Client: The target is a DUF3764 domain-containing protein: MAVTFVVNYEVKDFNIWKERFESNSENRDKAGIKATPYREIQDSNKVYVIGQAPSVEILQGMFGNPKFVELMKQAGVISEPNVVLLQNS

The starting nanobody is: QVQLQESGGGLVQSGGSLRLSCAASRNAIFLYTIGWYRQAPGNQRELVASIFSDGSTKYVDSVKGRFTISRDIAENTVYLQMNSLNPEDTAVYYCKGERAGIRGDLDYWGKGTQVTVSS

Computed backbone of the complex, before any changes:
């Protein structure tokens, strides 16, 4: 069942993070994940990613992977990612 | 940050079954290693079973074959199915969430649910 997600966190340097995000687009495409990055109007280092995945299992495979925290650190993430799963209303 | 709430405890006769639930809010439960712990009167709180972020599980020897930990990501809930209960299983059962964090490990506890097994 398809699922919509919102992920938010703070980054050290948005430009570095954005480059890492864009470089991972092919891996997202292979997993069937569509994701759009946003940042807060009043704080450009607070990032929100809104997207869709084909299933919750795919999201679990990405966000539940222990290596995910390390990849986030490498992209300059400095706060704990919040992940919220949504469904159509 | 996650909030955890246990439910499903109660009184059951020896040999019976109960299913405990640990419902998560404010964050997706698969971000956490979820552990069930129990504390009998006069004892220290002890681990019973864990389900890791990747879905793998571990059990302590005293419950292997009787208890099953599982999770439903769509319901954002972890379960502990307890079968073949005996009076020694009587305790308050707690749900604990653990997460490897960006700045260090983070722990979160539920409030607990009482399980009482009569002979």
């Amino acid at each position: 069942m398809a699922v919509t997600f919102v992920v938010n966190y703070e980054v050290k340097d948005f430009n570095i993070w954005k480059e890492r995000f864009e470089s991972n687009s092919e891996n997202r495409d292979k997993a069937g994940i569509k994701a759009t990055p946003y940042r807060e109007i009043q704080d450009s280092n607070k990032v929100y990613v809104i997207g869709q995945a084909p299933s919750v299992e795919i999201l679990q495979g990405m966000f539940g992977n222990p290596k995910f925290v390390e990849l986030m650190k490498q992209a300059g993430v400095i706060s704990e990612p919040n992940v919220v799963l949504l469904q159509n209303s | 940050q996650v909030q955890l709430q246990e439910s499903g405890g109660g009184l059951v006769q020896s040999g019976g079954s109960l299913r405990l639930s640990c419902a998560a809010s404010r964050n997706a439960i698969f971000l956490y290693t979820i552990g069930w712990y129990r504390q009998a009167p006069g004892n220290q709180r002890e681990l019973v079973a864990s389900i890791f972020s990747d879905g793998s599980t571990k059990y302590v020897d005293s419950v292997k074959g009787r208890f099953t930990i599982s999770r439903d990501i769509a319901e954002n809930t972890v379960y502990l199915q307890m079968n073949s209960l005996n009076p020694e299983d009587t305790a308050v059962y707690y749900c604990k969430g653990e997460r490897a964090g960006i700045r260090g490990d983070l722990d979160y506890w539920g409030k607990g649910t009482q399980v009482t097994v009569s002979s």

Consultant: Every structure and binding outcome discussed here is a computational prediction, not a measurement.

Client: With each chain numbered sequentially, the first trial is Arg26Glu in the binder's CDR1, where the arginine grazes target Val84. What happens?

Consultant: The variant is expected to bind about as well, so the start remains the working design. Glu26 has no lasting contact. Binder Asn27 loses target Asn82 and Val83, while binder Ala100 gains target Pro66 and Val69, perhaps an even trade.

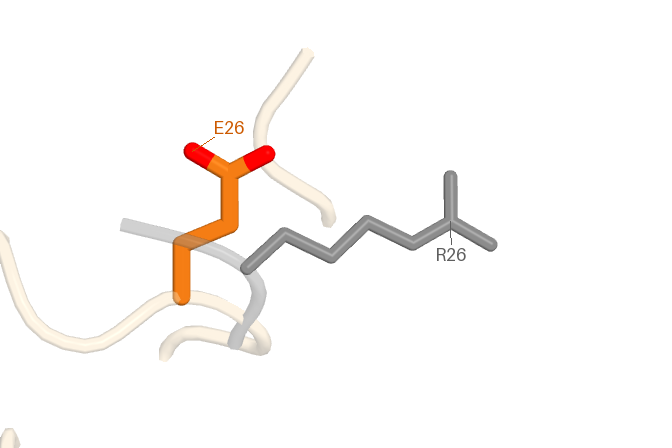
Overlay of Arg26Glu, with the old side chain gray and the new orange; target residues, blue elsewhere, are too distant to draw. Only one of the repeated predictions is pictured each time, with dashes for its possible hydrogen bonds; a bond that most other predictions lack is treated as absent in the text.

Client: What about Ala100Phe in CDR3? The alanine lightly touches target Val69 and Glu80.

Consultant: Predicted binding is essentially unchanged, and the edit is dropped. The ring only brushes target Pro66 and Glu80, so its bulk apparently adds little packing.

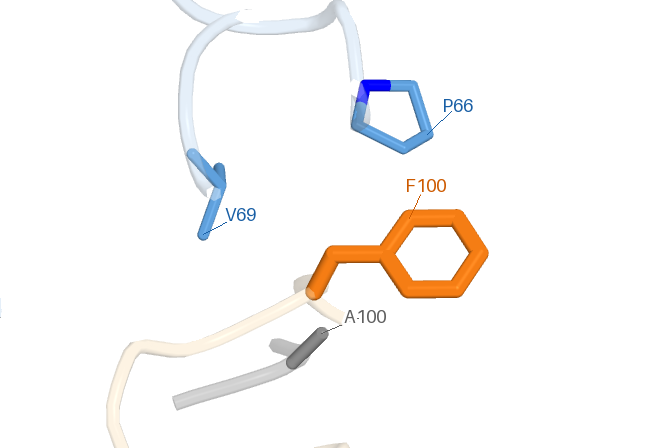
Ala100Phe beside target Pro66 and Val69.

Client: Next come Leu31Phe in CDR1 and Ser53Trp in CDR2. The leucine rests on target Phe63 and Val83; the serine touches target Gly64, and its backbone hydrogen-bonds to Gln60.

Consultant: This is expected to be a stronger binder and becomes the working design. Phe31 keeps the leucine's partners, while Trp53 covers target Gly64, Asn65 and Pro66. Broader aromatic packing may outweigh CDR1's lost hydrogen bonds to target Asn82 and Val83, though neither edit can be credited alone.

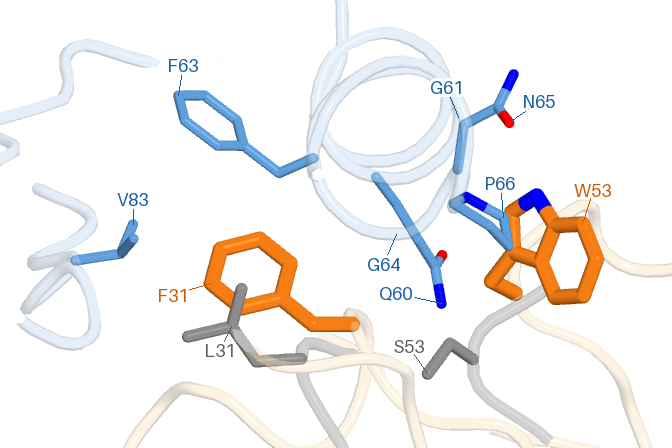
Leu31Phe and Ser53Trp with target Gln60, Phe63, Gly64, Asn65, Pro66 and Val83.

Client: Suppose Trp53Tyr changes that new ring, alongside Ile102Leu in CDR3. The isoleucine lies against target Lys73 and Val77 through Glu80, with its backbone bonded to Glu80.

Consultant: A weaker binder is expected, so neither edit stays. Tyr53 keeps the same partners, but Leu102 loses target Lys73, and binder Arg103 loses a hydrogen bond to the target's Ile78 backbone. Either edit could be responsible.

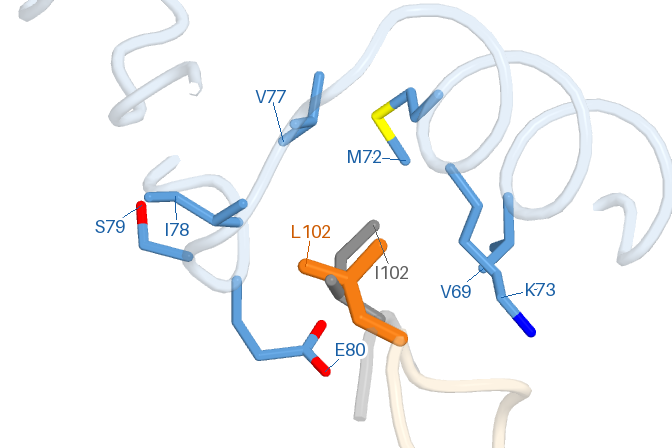
Ile102Leu among target Lys73, Val77, Ile78, Ser79 and Glu80.

Client: How does Gly101Arg fare? This CDR3 glycine skims target Val69, Lys73 and Glu80.

Consultant: It is expected to be a much weaker binder, with no reliable placement on the target. There may be no room for arginine, or the loop may need glycine's flexibility.

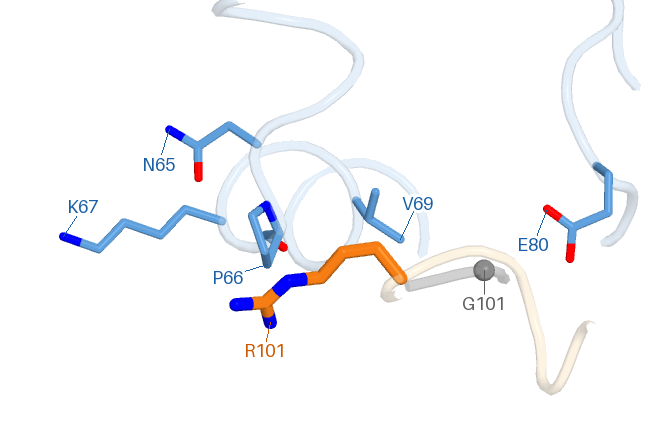
Overlay of Gly101Arg near target Asn65, Pro66, Val69 and Glu80.

Client: And Ile102Leu alone, where isoleucine meets target Lys73 and the Val77 to Glu80 loop?

Consultant: That variant is expected to be a weaker binder. Leucine keeps the backbone bond but here loses target Ile78. Since the two side chains are equal in size, isoleucine's branching near the backbone probably fits better.

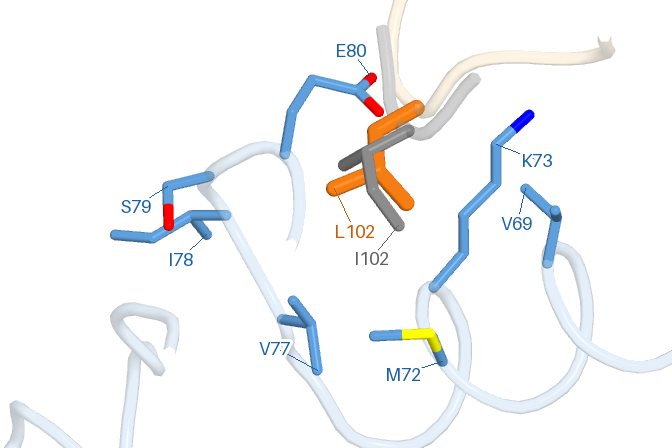
Ile102Leu with target Val69, Met72, Lys73 and Val77 through Glu80.

Client: What of Phe30Tyr with Arg99Gly? In CDR1, Phe30 contacts target Val56, Gln60 and Leu85; in CDR3, Arg99 forms a salt bridge with target Glu80.

Consultant: The pair is expected to give a much weaker binder, and no trustworthy complex emerges. Placing a hydroxyl among hydrophobic residues or removing the charge pair could each hurt; this trial cannot separate them.

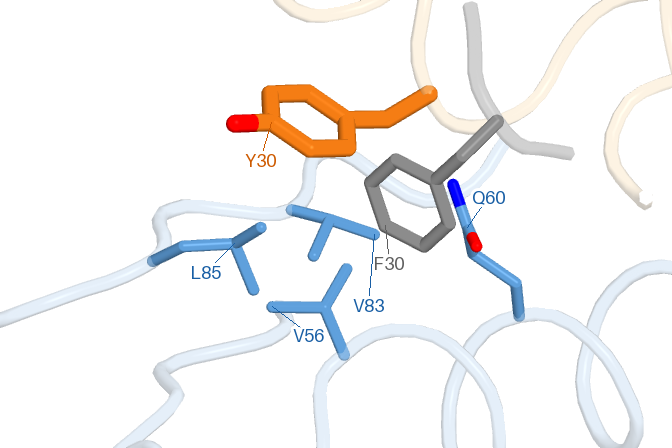
Phe30Tyr beside target Val56, Gln60, Val83 and Leu85.

Client: Ile102Trp puts a large ring where isoleucine meets target Lys73 and the adjoining loop. With what result?

Consultant: A weaker binder is expected. Tryptophan reaches target Val69 and Pro81, and contacts appear elsewhere, but it gives up Ile78 and the backbone bond to Glu80. Binder Arg103 also loses its bond to target Ile78. The bulk may push CDR3 out of position.

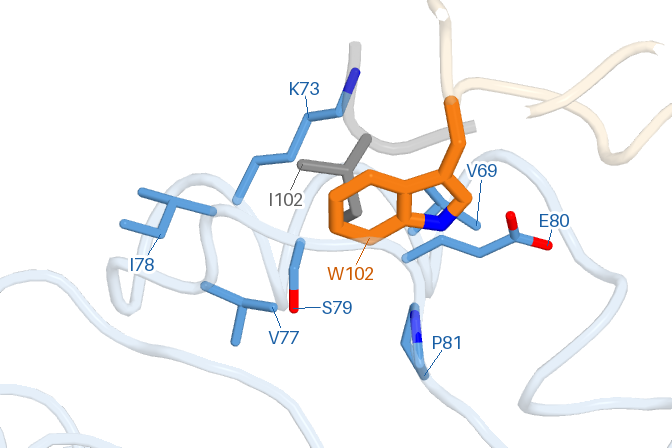
Ile102Trp among target Val69, Lys73, Ile78, Glu80 and Pro81.

Client: Consider Phe31Ser with Leu106Pro. Phe31 sits on target Phe63 and Val83, and Leu106, in CDR3, on target Glu80.

Consultant: This is expected to be a much weaker binder, and it cannot be placed with confidence. Serine may forfeit hydrophobic packing and proline may distort CDR3, but their shares are unknown.

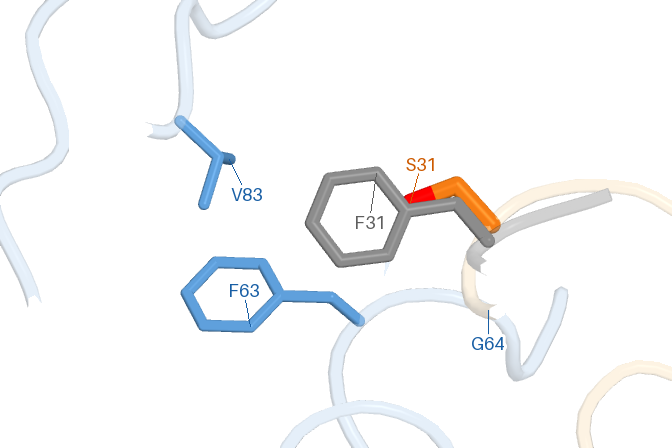
Overlay of Phe31Ser near target Phe63, Gly64 and Val83.

Client: What does Trp53Asn do, replacing the ring over target Gly64, Asn65 and Pro66?

Consultant: It is expected to make a weaker binder, so tryptophan stays. Asparagine touches target Gly64 and hydrogen-bonds to its backbone but loses the other two. A broad ring seems to suit this exposed backbone and proline better than a small polar group.

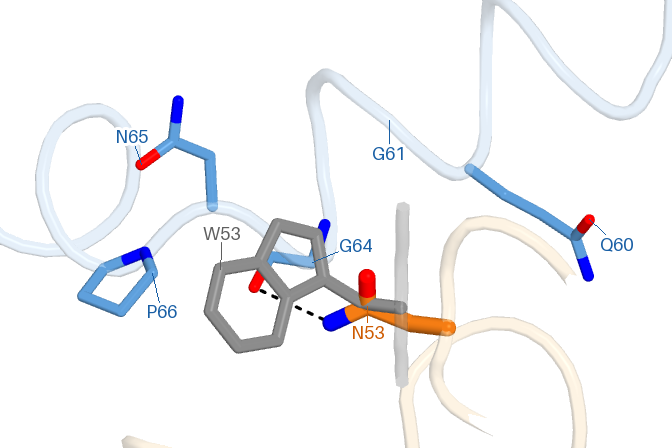
Trp53Asn with target Gln60, Gly61, Gly64, Asn65 and Pro66.

Client: And Phe30Leu, where the ring contacts target Val56, Gln60 and Leu85?

Consultant: Expected to be a stronger binder, this becomes the working design. Leucine keeps target Gln60 and Leu85, including the backbone bond to Gln60, and loses Val56. The contacts don't explain the gain; perhaps the smaller side chain fits more easily.

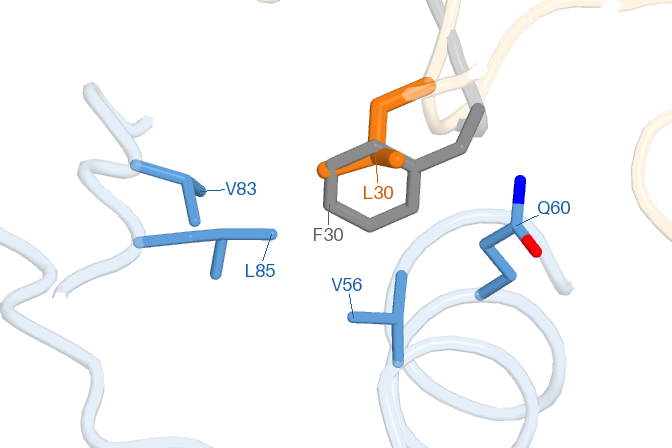
Phe30Leu beside target Val56, Gln60, Val83 and Leu85.

Client: How about Ile102His, at the contact with target Lys73 and Val77 through Glu80?

Consultant: A much weaker binder is expected, with no dependable bound arrangement. A flat, polar ring is probably a poor substitute for a branched hydrocarbon here.

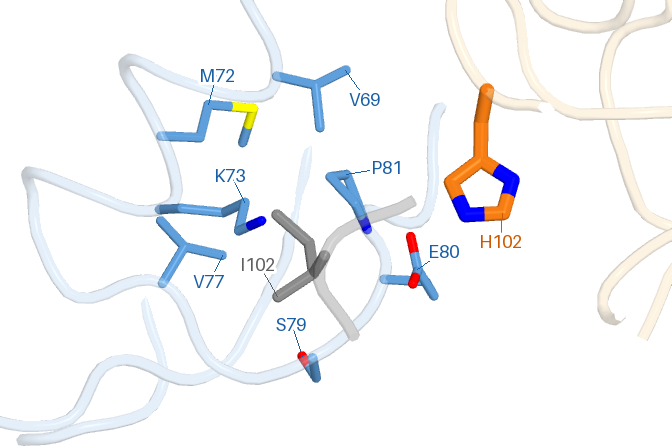
Overlay of Ile102His near target Met72, Lys73, Val77 and Glu80.

Client: Another trial pairs Phe31Thr with Arg103Ile. Phe31 now contacts target Leu59, Gln60, Phe63, Gly64 and Val83, while CDR3's Arg103 bonds to the target's Ile78 backbone.

Consultant: Together they are expected to give a weaker binder. Both new side chains make only glancing contact. The lost packing and hydrogen bond presumably outweigh binder Leu30 reaching target Val56 and binder Arg99 regaining its salt bridge.

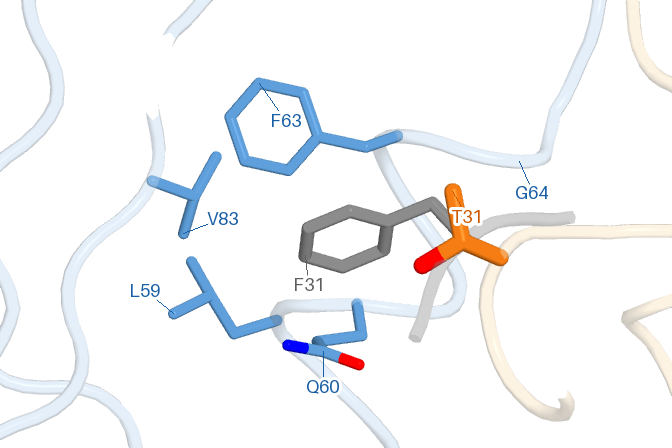
Phe31Thr with target Leu59, Gln60, Phe63, Gly64 and Val83.

Client: What if Phe31Leu and Trp53Ser restore the starting residues? Phe31 has those same partners, and Trp53 spans target Gly61 and Gly64 through Pro66.

Consultant: The result is expected to be a much weaker binder. Leu31 holds only target Phe63 and Val83, and Ser53 only target Gly64, which suggests that the rings' joint coverage matters.

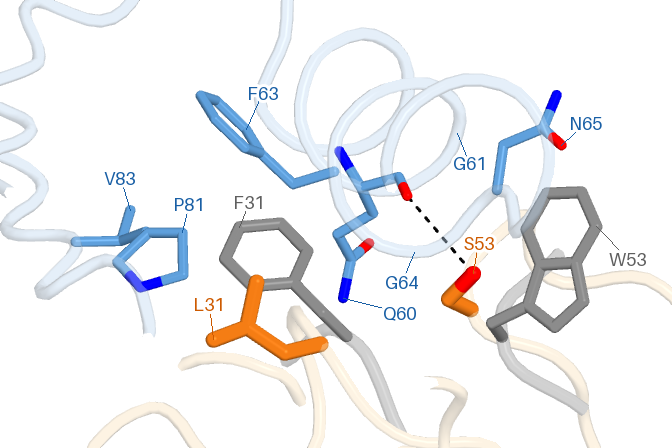
Phe31Leu and Trp53Ser near target Gln60, Gly61, Phe63, Gly64 and Val83.

Client: And Ile102Tyr, again replacing the side chain against target Lys73 and Val77 through Glu80?

Consultant: It is expected to be a much weaker binder. Tyrosine adds target Val69, Met72 and Pro81 but loses Ile78, while binder Leu30 and Ala100 lose target Leu85 and Pro66, respectively. Accommodating the ring may disturb the wider interface.

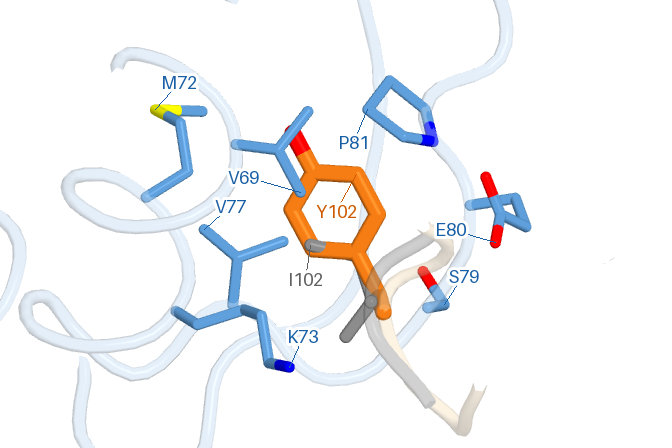
Ile102Tyr among target Val69, Met72, Lys73, Val77, Glu80 and Pro81.

Client: Ala100Phe returns, now that the alanine rests on target Pro66. What happens this time?

Consultant: Here a weaker binder is expected. The ring gains no new partner, and binder Arg99 loses a bond to the target's Phe63 backbone, although binder Ile73 gains target Glu57 and Gln60. Extra bulk seems unhelpful in either setting.

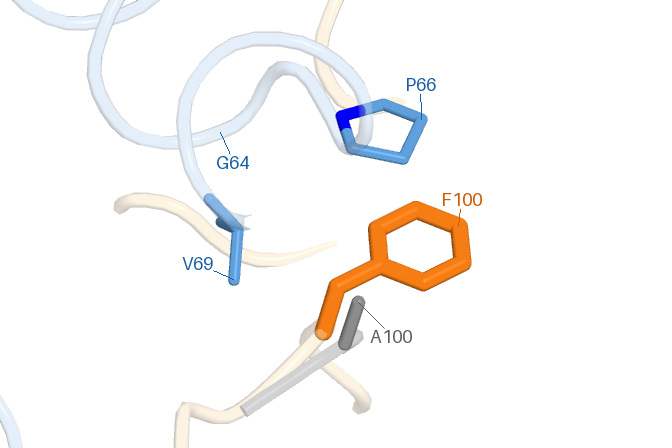
Ala100Phe beside target Gly64, Pro66 and Val69.

Client: What about Tyr32Lys in CDR1? The tyrosine has no consistent contact with the target.

Consultant: The variant is expected to be a stronger binder and becomes the working design. Lys32 lies against target Pro66, and CDR1 rearranges: binder Asn27 bonds to target Asn82, binder Ile29 meets target Leu59 and Gln60, and binder Leu30 leaves target Gln60 and Leu85. That shift may matter as much as lysine's own contact.

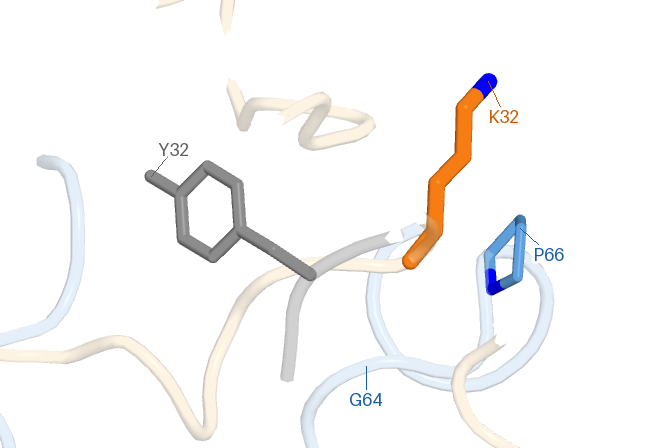
Overlay of Tyr32Lys near target Gly64 and Pro66.

Client: And Ala28Ile in CDR1 with Phe52Leu in CDR2? The alanine grazes target Gln60; the phenylalanine has no stable target partner.

Consultant: A stronger binder is expected, and both edits are kept. Ile28 bonds through its backbone to target Gln60, while Leu52 still lacks a partner. Binder Asn27 gains target Leu85, and the backbones of binder Ile29 and Arg103 bond to target Gly64 and Glu80, respectively. The benefit may lie in loop positioning, with neither edit isolated.

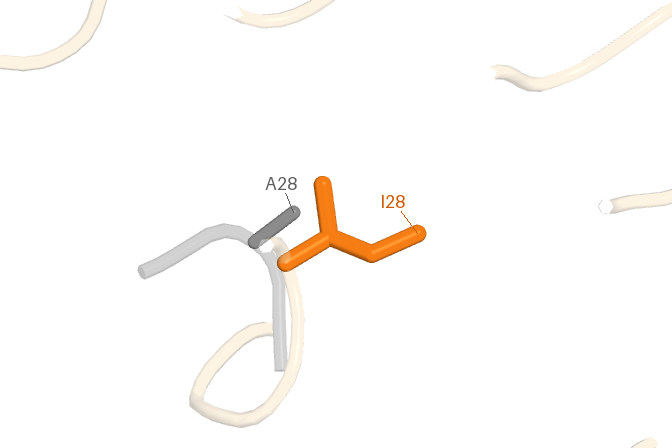
Ala28Ile, with no target residue close enough to draw.

Client: Which design is best overall?

Consultant: The working design now carries Ala28Ile, Phe30Leu, Leu31Phe, Tyr32Lys, Phe52Leu and Ser53Trp. It is expected to be a much stronger binder than the start, with a confidently predicted interface. Its sequence is: QVQLQESGGGLVQSGGSLRLSCAASRNIILFKTIGWYRQAPGNQRELVASILWDGSTKYVDSVKGRFTISRDIAENTVYLQMNSLNPEDTAVYYCKGERAGIRGDLDYWGKGTQVTVSS

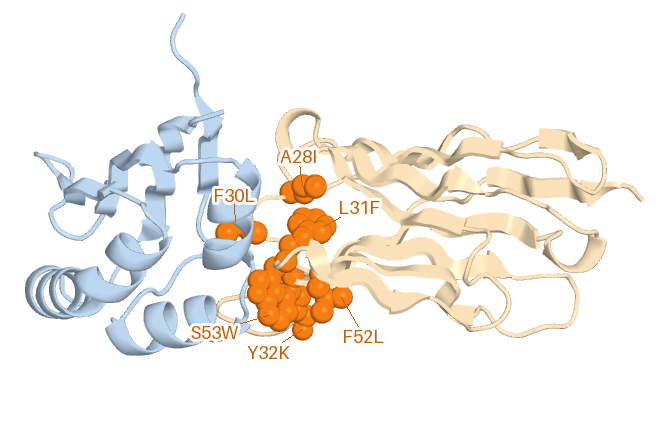
The final complex, with the target pale blue, the binder pale orange and the changed side chains as orange spheres.

Client: So what does this target want from a binder?

Consultant: The predictions favor hydrophobic CDR1 side chains against target Leu59, Phe63 and Val83, supported by backbone hydrogen bonds to Gln60. Binder Ile29 and Leu30 ultimately cover that patch; Phe31 packs there earlier but ends with only a backbone bond. They also favor binder Trp53 across target Gly61 and Gly64 through Pro66, with binder Lys32 beside that proline.

In CDR3, they favor small residues at 100 and 101, Arg99 paired with target Glu80, and especially isoleucine at 102, where leucine, tryptophan, histidine and tyrosine all lower predicted binding. Avoid those replacements, arginine at 101 and asparagine at 53. Small polar residues at 31 also look unfavorable, though they appear only in paired edits.